Side-chain replacements in a minibinder against a Rubicon Homology domain-containing protein

The binder covers a patch of the target made of a loop and the helical stretch that follows it. The loop offers exposed backbone and an acidic side chain, while the helix presents hydrophobic side chains with an arginine among them. The target is a Rubicon Homology domain-containing protein from Clupeocephala, possibly just one domain of it, and the binder is a 66-residue minibinder. All structures and binding effects described here are computed, and none has been measured.

Target sequence: MATVQRFRQRLRLLGDYLLTCRSGIRKKVEARLKQRTYLLESSDLYSVLDFRQIADSQYESFLQSLIQFSCKHVHHCDLCTQRGFICQICHVDDIIFPFQFDTTSRCMACKTVFHSSCKAQSVACPRCERLQRYKERDLLE

Starting binder sequence: SLSPAEFDAKVRVLPLRAIDVLRAARPGIPPVREHRPMRVEIVEEKDGVYLYVRAGGYLYVFFEPN

Folding the sequences together gives this model.
Amino acid sequence: MATVQRFRQRLRLLGDYLLTCRSGIRKKVEARLKQRTYLLESSDLYSVLDFRQIADSQYESFLQSLIQFSCKHVHHCDLCTQRGFICQICHVDDIIFPFQFDTTSRCMACKTVFHSSCKAQSVACPRCERLQRYKERDLLE
Amino acid sequence: SLSPAEFDAKVRVLPLRAIDVLRAARPGIPPVREHRPMRVEIVEEKDGVYLYVRAGGYLYVFFEPN
Repeated sequence: MATVQRFRQRLRLLGDYLLTCRSGIRKKVEARLKQRTYLLESSDLYSVLDFRQIADSQYESFLQSLIQFSCKHVHHCDLCTQRGFICQICHVDDIIFPFQFDTTSRCMACKTVFHSSCKAQSVACPRCERLQRYKERDLLE
Repeated sequence: SLSPAEFDAKVRVLPLRAIDVLRAARPGIPPVREHRPMRVEIVEEKDGVYLYVRAGGYLYVFFEPN
């Protein structure tokens, strides 16, 4: 169940991109999922169909296939990549996303996204520190 | 406290493979459609995983052993 929960969380984040994208991908996703679009809207909603796939040991491969389909779109869509992130530690021109659980991590406070390797070299979120310094300067002035 | 029959009618512990019990017609309990999303709480214990599902005014507990 831990792997299932991780995949469902990933799909929920992908839903933020797929369900709001103006490229027409929403219609393709809804046609593929039919009455199961709740998979992209929440990570804790399950139907009887989901539980059958879990009981039949088919659910993880189903979720992974849907994740792969969704990631392929988001990484190659100009509209989705405009909503990606630039790592604020290395500043490399590499568009990253919060659903890339193996290679990125997210600041819990400001919600920006870093490469996991870059964040491992840093104790604090540099974006939060920059924002706090600006706030402190404004208050003193 | 609830009698055994009242406990079974309101709170049920079932194996996960019995999930289709939610679709069975029952007096006073509408069946859950196959694709209807339900909020599920997942609790991992030493003996397995418990899935808590509220449907039709009842709490169902589905258990999957380790």

At the start, the binder's first helix lies against target V48, F51, R52 and I54. A binder loop and the first strand run alongside the target loop, with binder E34, M38 and V40 forming backbone hydrogen bonds to target residues between D44 and L49. Each round makes its replacements in the best design so far and is compared with that design. Replacements always refer to binder positions.

Round 1 is D20->T, and it ranks lower. D20, on the first helix, forms a salt bridge with target R52. Threonine has no charge to offer the arginine and touches target F51 instead, while binder L16 loses target F51 and I54 and binder I19 loses target V48. The cost may come from the helix sitting less well as much as from the missing charge.

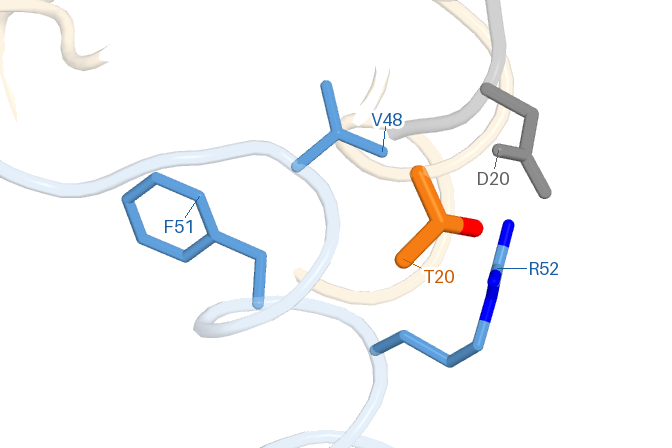
D20->T near target V48, F51 and R52, with the old side chain in gray, the new one in orange and target residues in blue. The close-ups each come from a single predicted structure, whose polar contacts are dashed; some don't hold up in repeat predictions, and the text doesn't count them.

In round 2, H35->L + P37->L is disfavored by the calculation. Both positions are in the binder loop. Leucine 35 still touches target Q35 but cannot make the histidine's hydrogen bond to it, and leucine 37 keeps target Y38 while trading L45 for S47. Binder M38 gains target F51, but the first helix loses some hydrophobic contacts and the D20 salt bridge. Losing proline's rigidity could contribute, though the two replacements cannot be separated here.

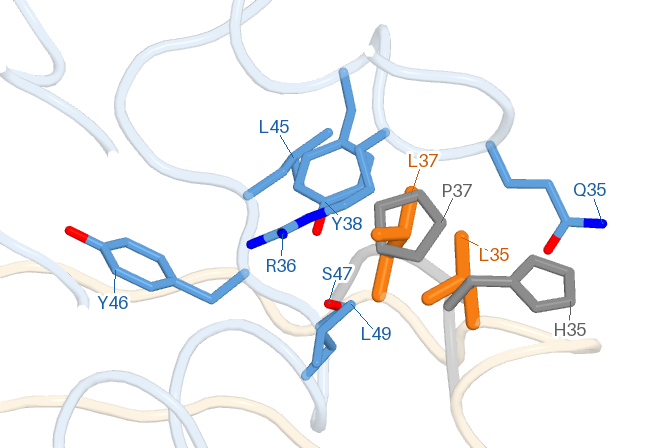
H35->L + P37->L among target residues including Q35, Y38, L45 and S47.

Round 3, R23->F + E34->L, ranks far lower. The calculation finds no reliable placement for the binder, so there are no new contacts to inspect. In the starting design, helix residue R23 rests against target V48, close to the like charge of R52. Loop residue E34 forms a salt bridge with R52 and backbone hydrogen bonds with V48 and L49. Two charged residues at this spot become large hydrophobic ones, and either could be responsible.

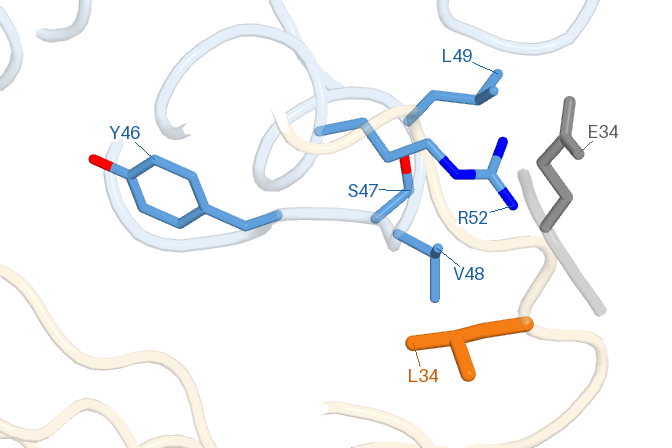
E34->L laid onto the earlier design's pose, near target S47, V48, L49 and R52.

Round 4 makes I19->V, which is predicted to strengthen binding. Valine is one carbon smaller than isoleucine and touches the same target residues, V48 and F51, while binder F62 now reaches F51 too. The smaller side chain may let its neighbors settle around the target's ring in this design. V19 is carried forward.

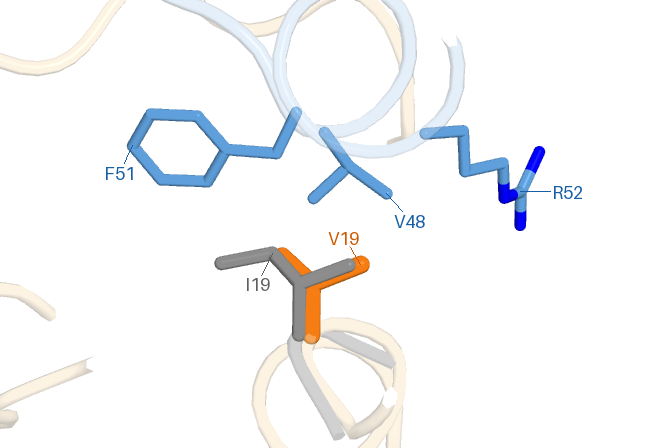
I19->V beside target V48, F51 and R52.

With L16->I + R39->K in round 5, the modelled interaction gets much weaker. Helix residue L16 lies against target F51, I54 and A55, whereas isoleucine, which branches closer to the backbone, only grazes I54 and A55. On the first strand, R39 forms a salt bridge with target D44 and leans on L45. Lysine keeps the positive charge and still touches D44, but has neither the bridge nor the L45 contact. Binder V19 also loses target V48. Both replacements look conservative, yet each position gives something up.

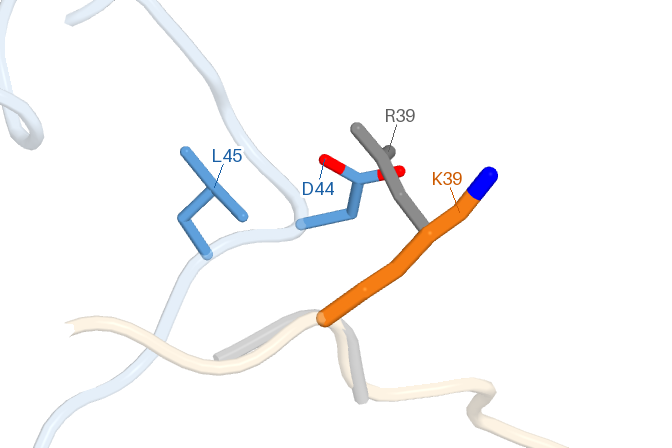
R39->K next to target D44 and L45.

Round 6 brings L16->H + L51->W and ranks far lower. No dependable complex emerges. Binder L16 and binder L51, on the second strand, both touch target F51 beforehand. A polar ring at one position and a very bulky ring at the other could spoil the fit around that phenylalanine, or disturb the binder's own core.

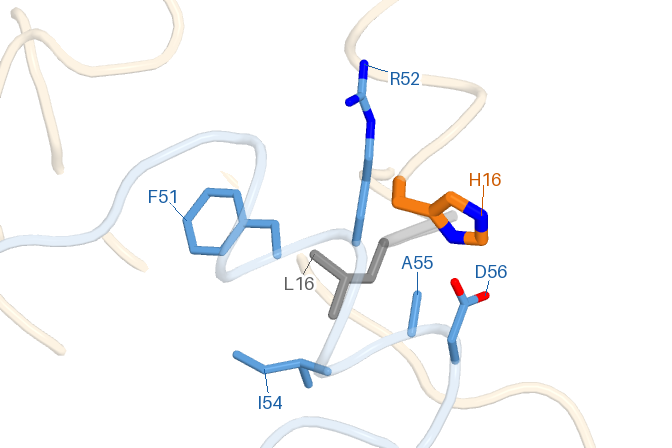
L16->H laid onto the earlier design's pose, near target F51, R52, I54, A55 and D56.

In round 7, L16->F + E34->L is predicted to weaken binding greatly. Again the binder's position is too uncertain to read contacts from. Phenylalanine may be too large for the place L16 occupies by target F51, I54 and A55, and leucine cannot pair with target R52 as E34 does. Each of these positions has now featured in several large drops, but always with a second replacement.

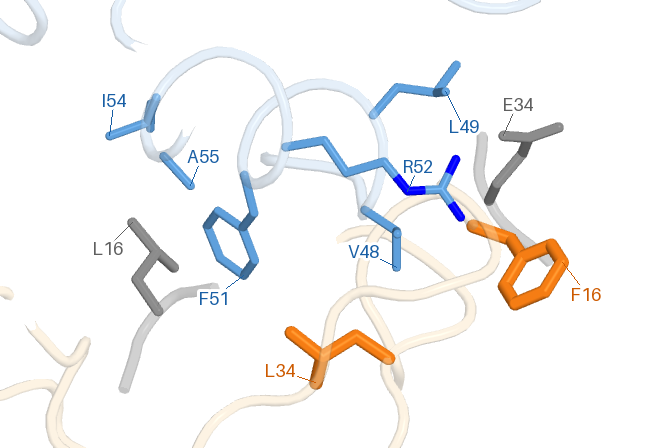
L16->F + E34->L laid onto the earlier design's pose, near target V48, L49, F51, R52, I54 and A55.

Round 8, V19->D + I42->V, is strongly disfavored by the calculation. It yields no trustworthy bound arrangement. Aspartate puts a charge where V19 meets target V48 and F51, and burying a charge against hydrophobic groups is usually costly. That seems the likelier cause, although valine also shortens strand residue I42, which touches target M1, Q5 and Y46.

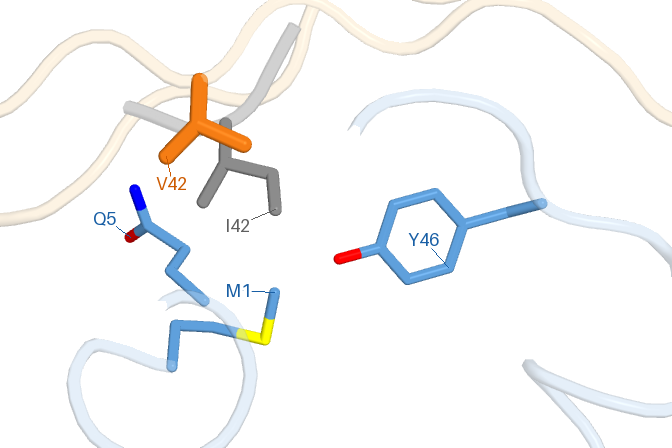
I42->V near target M1, Q5 and Y46.

For round 9 the replacement is D20->F, and the modelled interaction gets much weaker. The salt bridge with target R52 goes, and the phenylalanine finds no lasting contact in return. Binder L16 and F62 lose target F51, and binder V19 loses V48. As with threonine, changing this aspartate disturbs the hydrophobic contacts nearby, which suggests that a small, charged residue suits this edge of the helix.

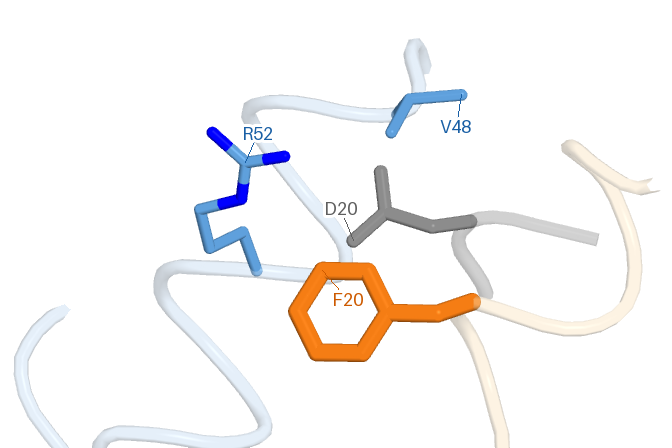
D20->F near target V48 and R52.

Round 10 combines F7->L + V19->I and ranks lower. Position 7, early in the first helix, makes no consistent target contact with either side chain. Isoleucine 19 touches target F51 but not V48, and binder F62 loses the F51 contact it gained in round 4. This looks like that round in reverse, though an indirect effect of L7 is possible.

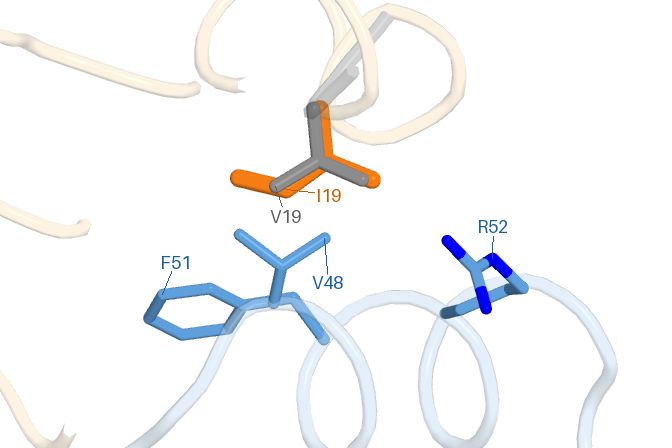
V19->I beside target V48, F51 and R52.

In round 11, R36->E + V61->R is favored by the calculation. Loop position 36 only skims target Y46 and S47 before and after, and position 61, on the third strand, has no persistent target contact, so their own contacts do not explain the gain. The changes appear on the first helix: P15 now meets target F51 and I54, A18 meets F51, and L16 gives up both F51 and I54. The D20 salt bridge disappears as well, so that bridge is dispensable in this arrangement. Both replacements are kept.

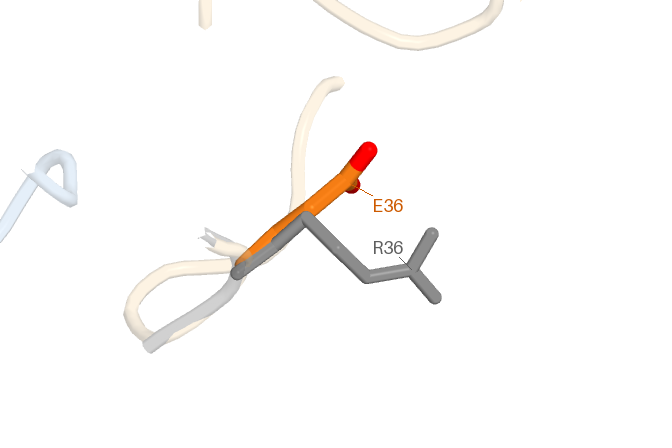
R36->E, with no target residue close enough to be drawn.

Round 12 is E41->R, and the ranking is about unchanged. Neither side chain at this first-strand position engages the target in a sustained way, which fits the indifference to a charge reversal. E41 stays.

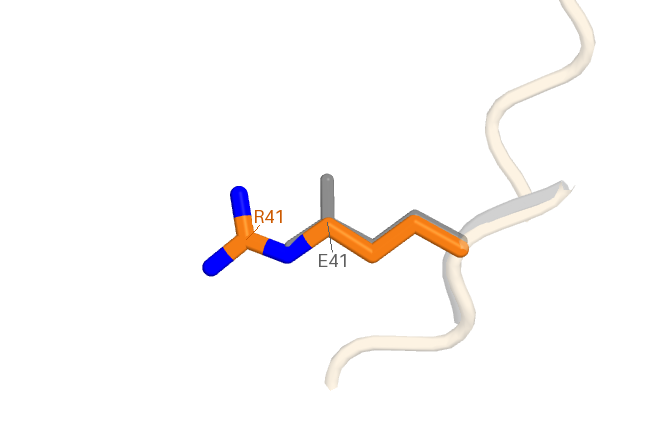
E41->R, with no target residue near enough to be shown.

Round 13, P15->L + R33->K, ranks higher. Leucine 15 touches target F51 and I54 as the proline did, but it offers more hydrophobic surface and generally suits a helix better. Loop position 33 only brushes target V48 as either arginine or lysine. Binder R12 gains a hydrogen bond to the backbone of target A55 and binder H35 reaches target R36, while binder L51 loses target F51. Leucine is the more plausible source of the gain, though it is not tested alone. Both replacements join the best design so far.

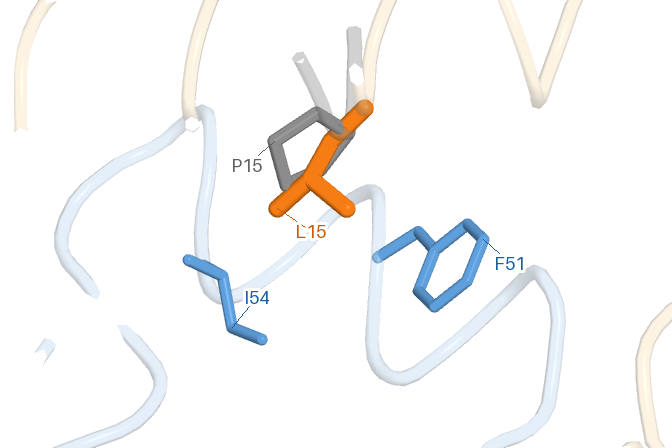
P15->L against target F51 and I54.

With P37->K in round 14, predicted binding stays about the same. Lysine keeps the contact with target Y38 but loses L45. The hydrogen bond from binder E34 to target S47 also goes, as does the contact between binder H35 and target R36. The loop apparently can do without proline here, but P37 is retained since lysine adds nothing.

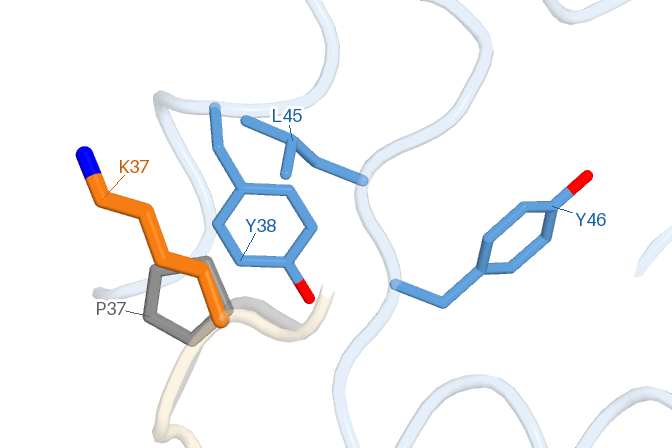
P37->K near target Y38, L45 and Y46.

Round 15 tries V19->I alone, and it ranks about level. Both side chains now touch target V48, F51 and R52, while binder D8 and I42 lose target M1 in the variant. The advantage of valine in round 4 therefore seems to depend on its surroundings, which have since changed. V19 remains.

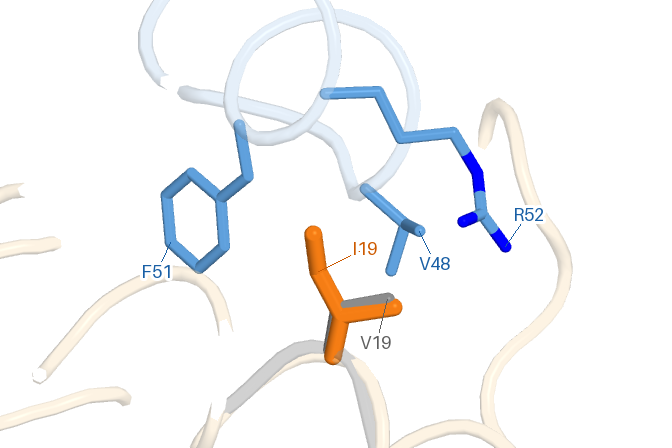
V19->I with target V48, F51 and R52 around it.

In round 16, E34->V + E36->F leaves the modelled interaction essentially unchanged. Valine 34 loses the salt bridge with target R52 but keeps the backbone hydrogen bonds with S47, V48 and L49, and its side chain rests on L49. Phenylalanine 36 stays marginal to the interface, and some peripheral contacts with target M1 and R36 fade. Position 34 can evidently work without a charge in this design, so the earlier drops with leucine cannot simply be blamed on the lost bridge. Neither replacement is kept.

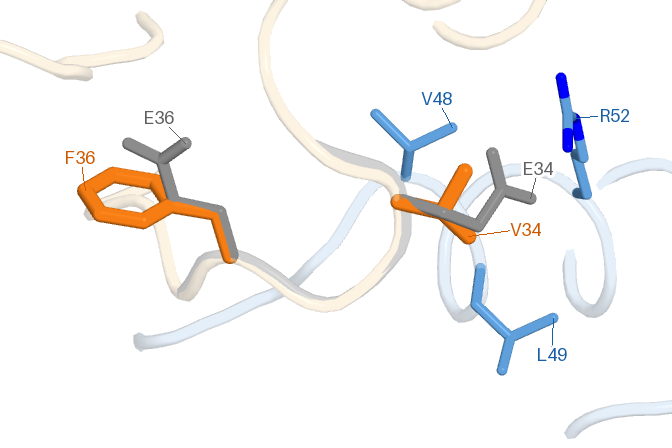
E34->V + E36->F near target V48, L49 and R52.

Round 17, A18->K + V53->I, is predicted to weaken binding. The small helix residue A18 touches target F51, whereas the long, charged lysine makes no stable target contact. Isoleucine 53, on the second strand, still meets F51. Binder R12 gains a hydrogen bond to target S57, but V19 and E34 lose close contact with target R52, and L22 loses V48. Added bulk around F51 from either replacement may be nudging the helix away.

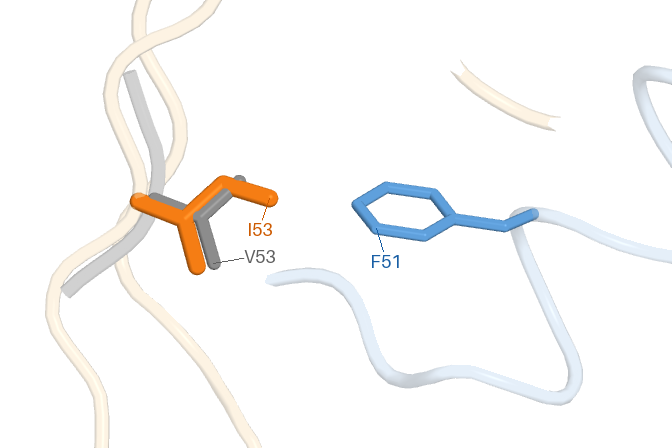
V53->I beside target F51.

V19->I + H35->D, in round 18, makes little difference to the ranking. Isoleucine repeats its behavior from round 15, including the loss of binder D8 and I42 contacts with target M1. Aspartate 35 keeps target Q35 but lacks the histidine's contacts with R36 and L49, which suggests that those contribute little. The best design so far stands.

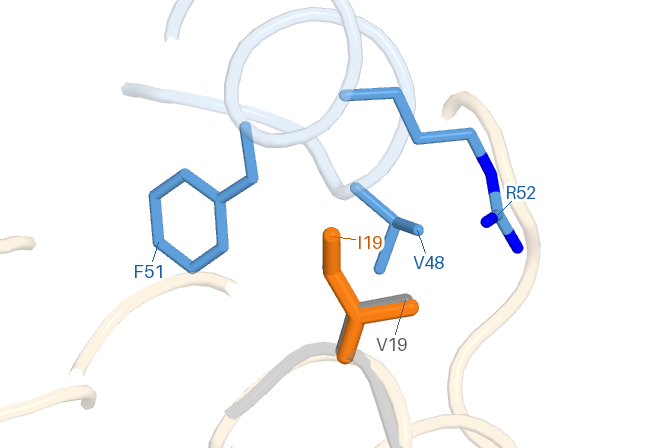
V19->I alongside target V48, F51 and R52.

Round 19 is R12->S, which the calculation neither favors nor disfavors. The arginine lies against target A55 and hydrogen bonds to its backbone, while the short serine hardly reaches it. That bond, gained in round 13, thus appears to matter little. R12 is left in place.

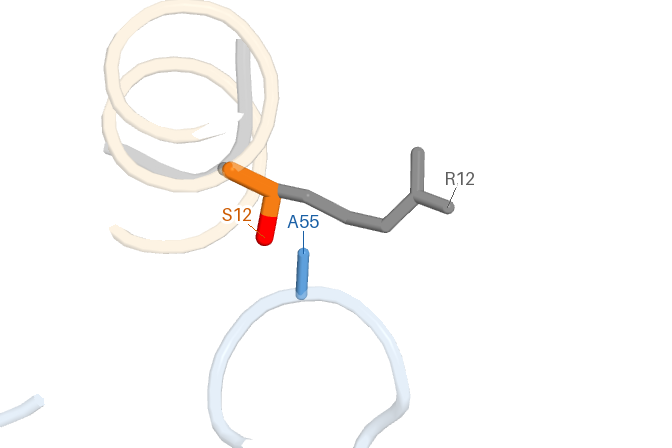
R12->S near target A55.

The best design overall is the one from round 13. It carries P15->L + I19->V + R33->K + R36->E + V61->R, ranks far higher than the start, and has a confidently predicted interface.

Final binder sequence: SLSPAEFDAKVRVLLLRAVDVLRAARPGIPPVKEHEPMRVEIVEEKDGVYLYVRAGGYLYRFFEPN

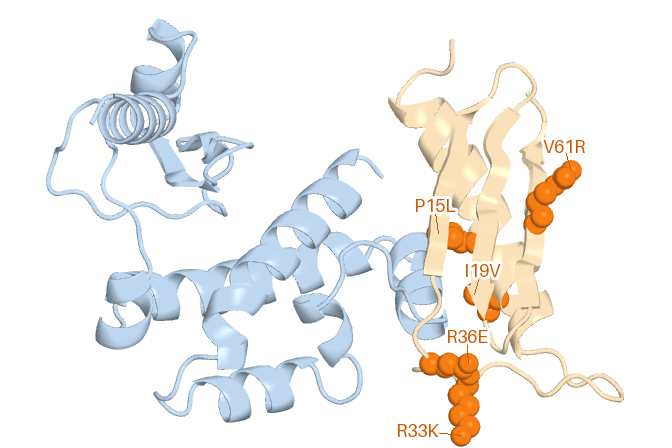
The final complex, with the target in pale blue, the binder in pale orange and the side chains that differ from the start as orange spheres.

For this target, the predictions favor a close hydrophobic fit around F51, extending to V48 and I54. The binder supplies it with leucine at 15, alanine at 18 and valine or isoleucine at 19, supported by L22, M38, V40 and V53. Leucine is the safest choice at 16, beside target A55. They also favor keeping the backbone pairing of binder positions 34, 38 and 40 with the target stretch from D44 to L49, along with arginine at 39 facing target D44. Near target R52, aspartate is preferred at 20 even though its salt bridge does not persist, and position 34 accepts glutamate or valine.

Binder positions 12, 35, 36, 37 and 41 show some freedom, although the double leucine at 35 and 37 is disfavored. E36 and R61 are worth keeping as a pair despite their lack of clear contacts. The calculations argue against threonine or phenylalanine at 20. They also argue against charges at 18 or 19, large rings at 16, 23 or 51, and leucine at 34, with less certainty because each of those comes paired with another replacement.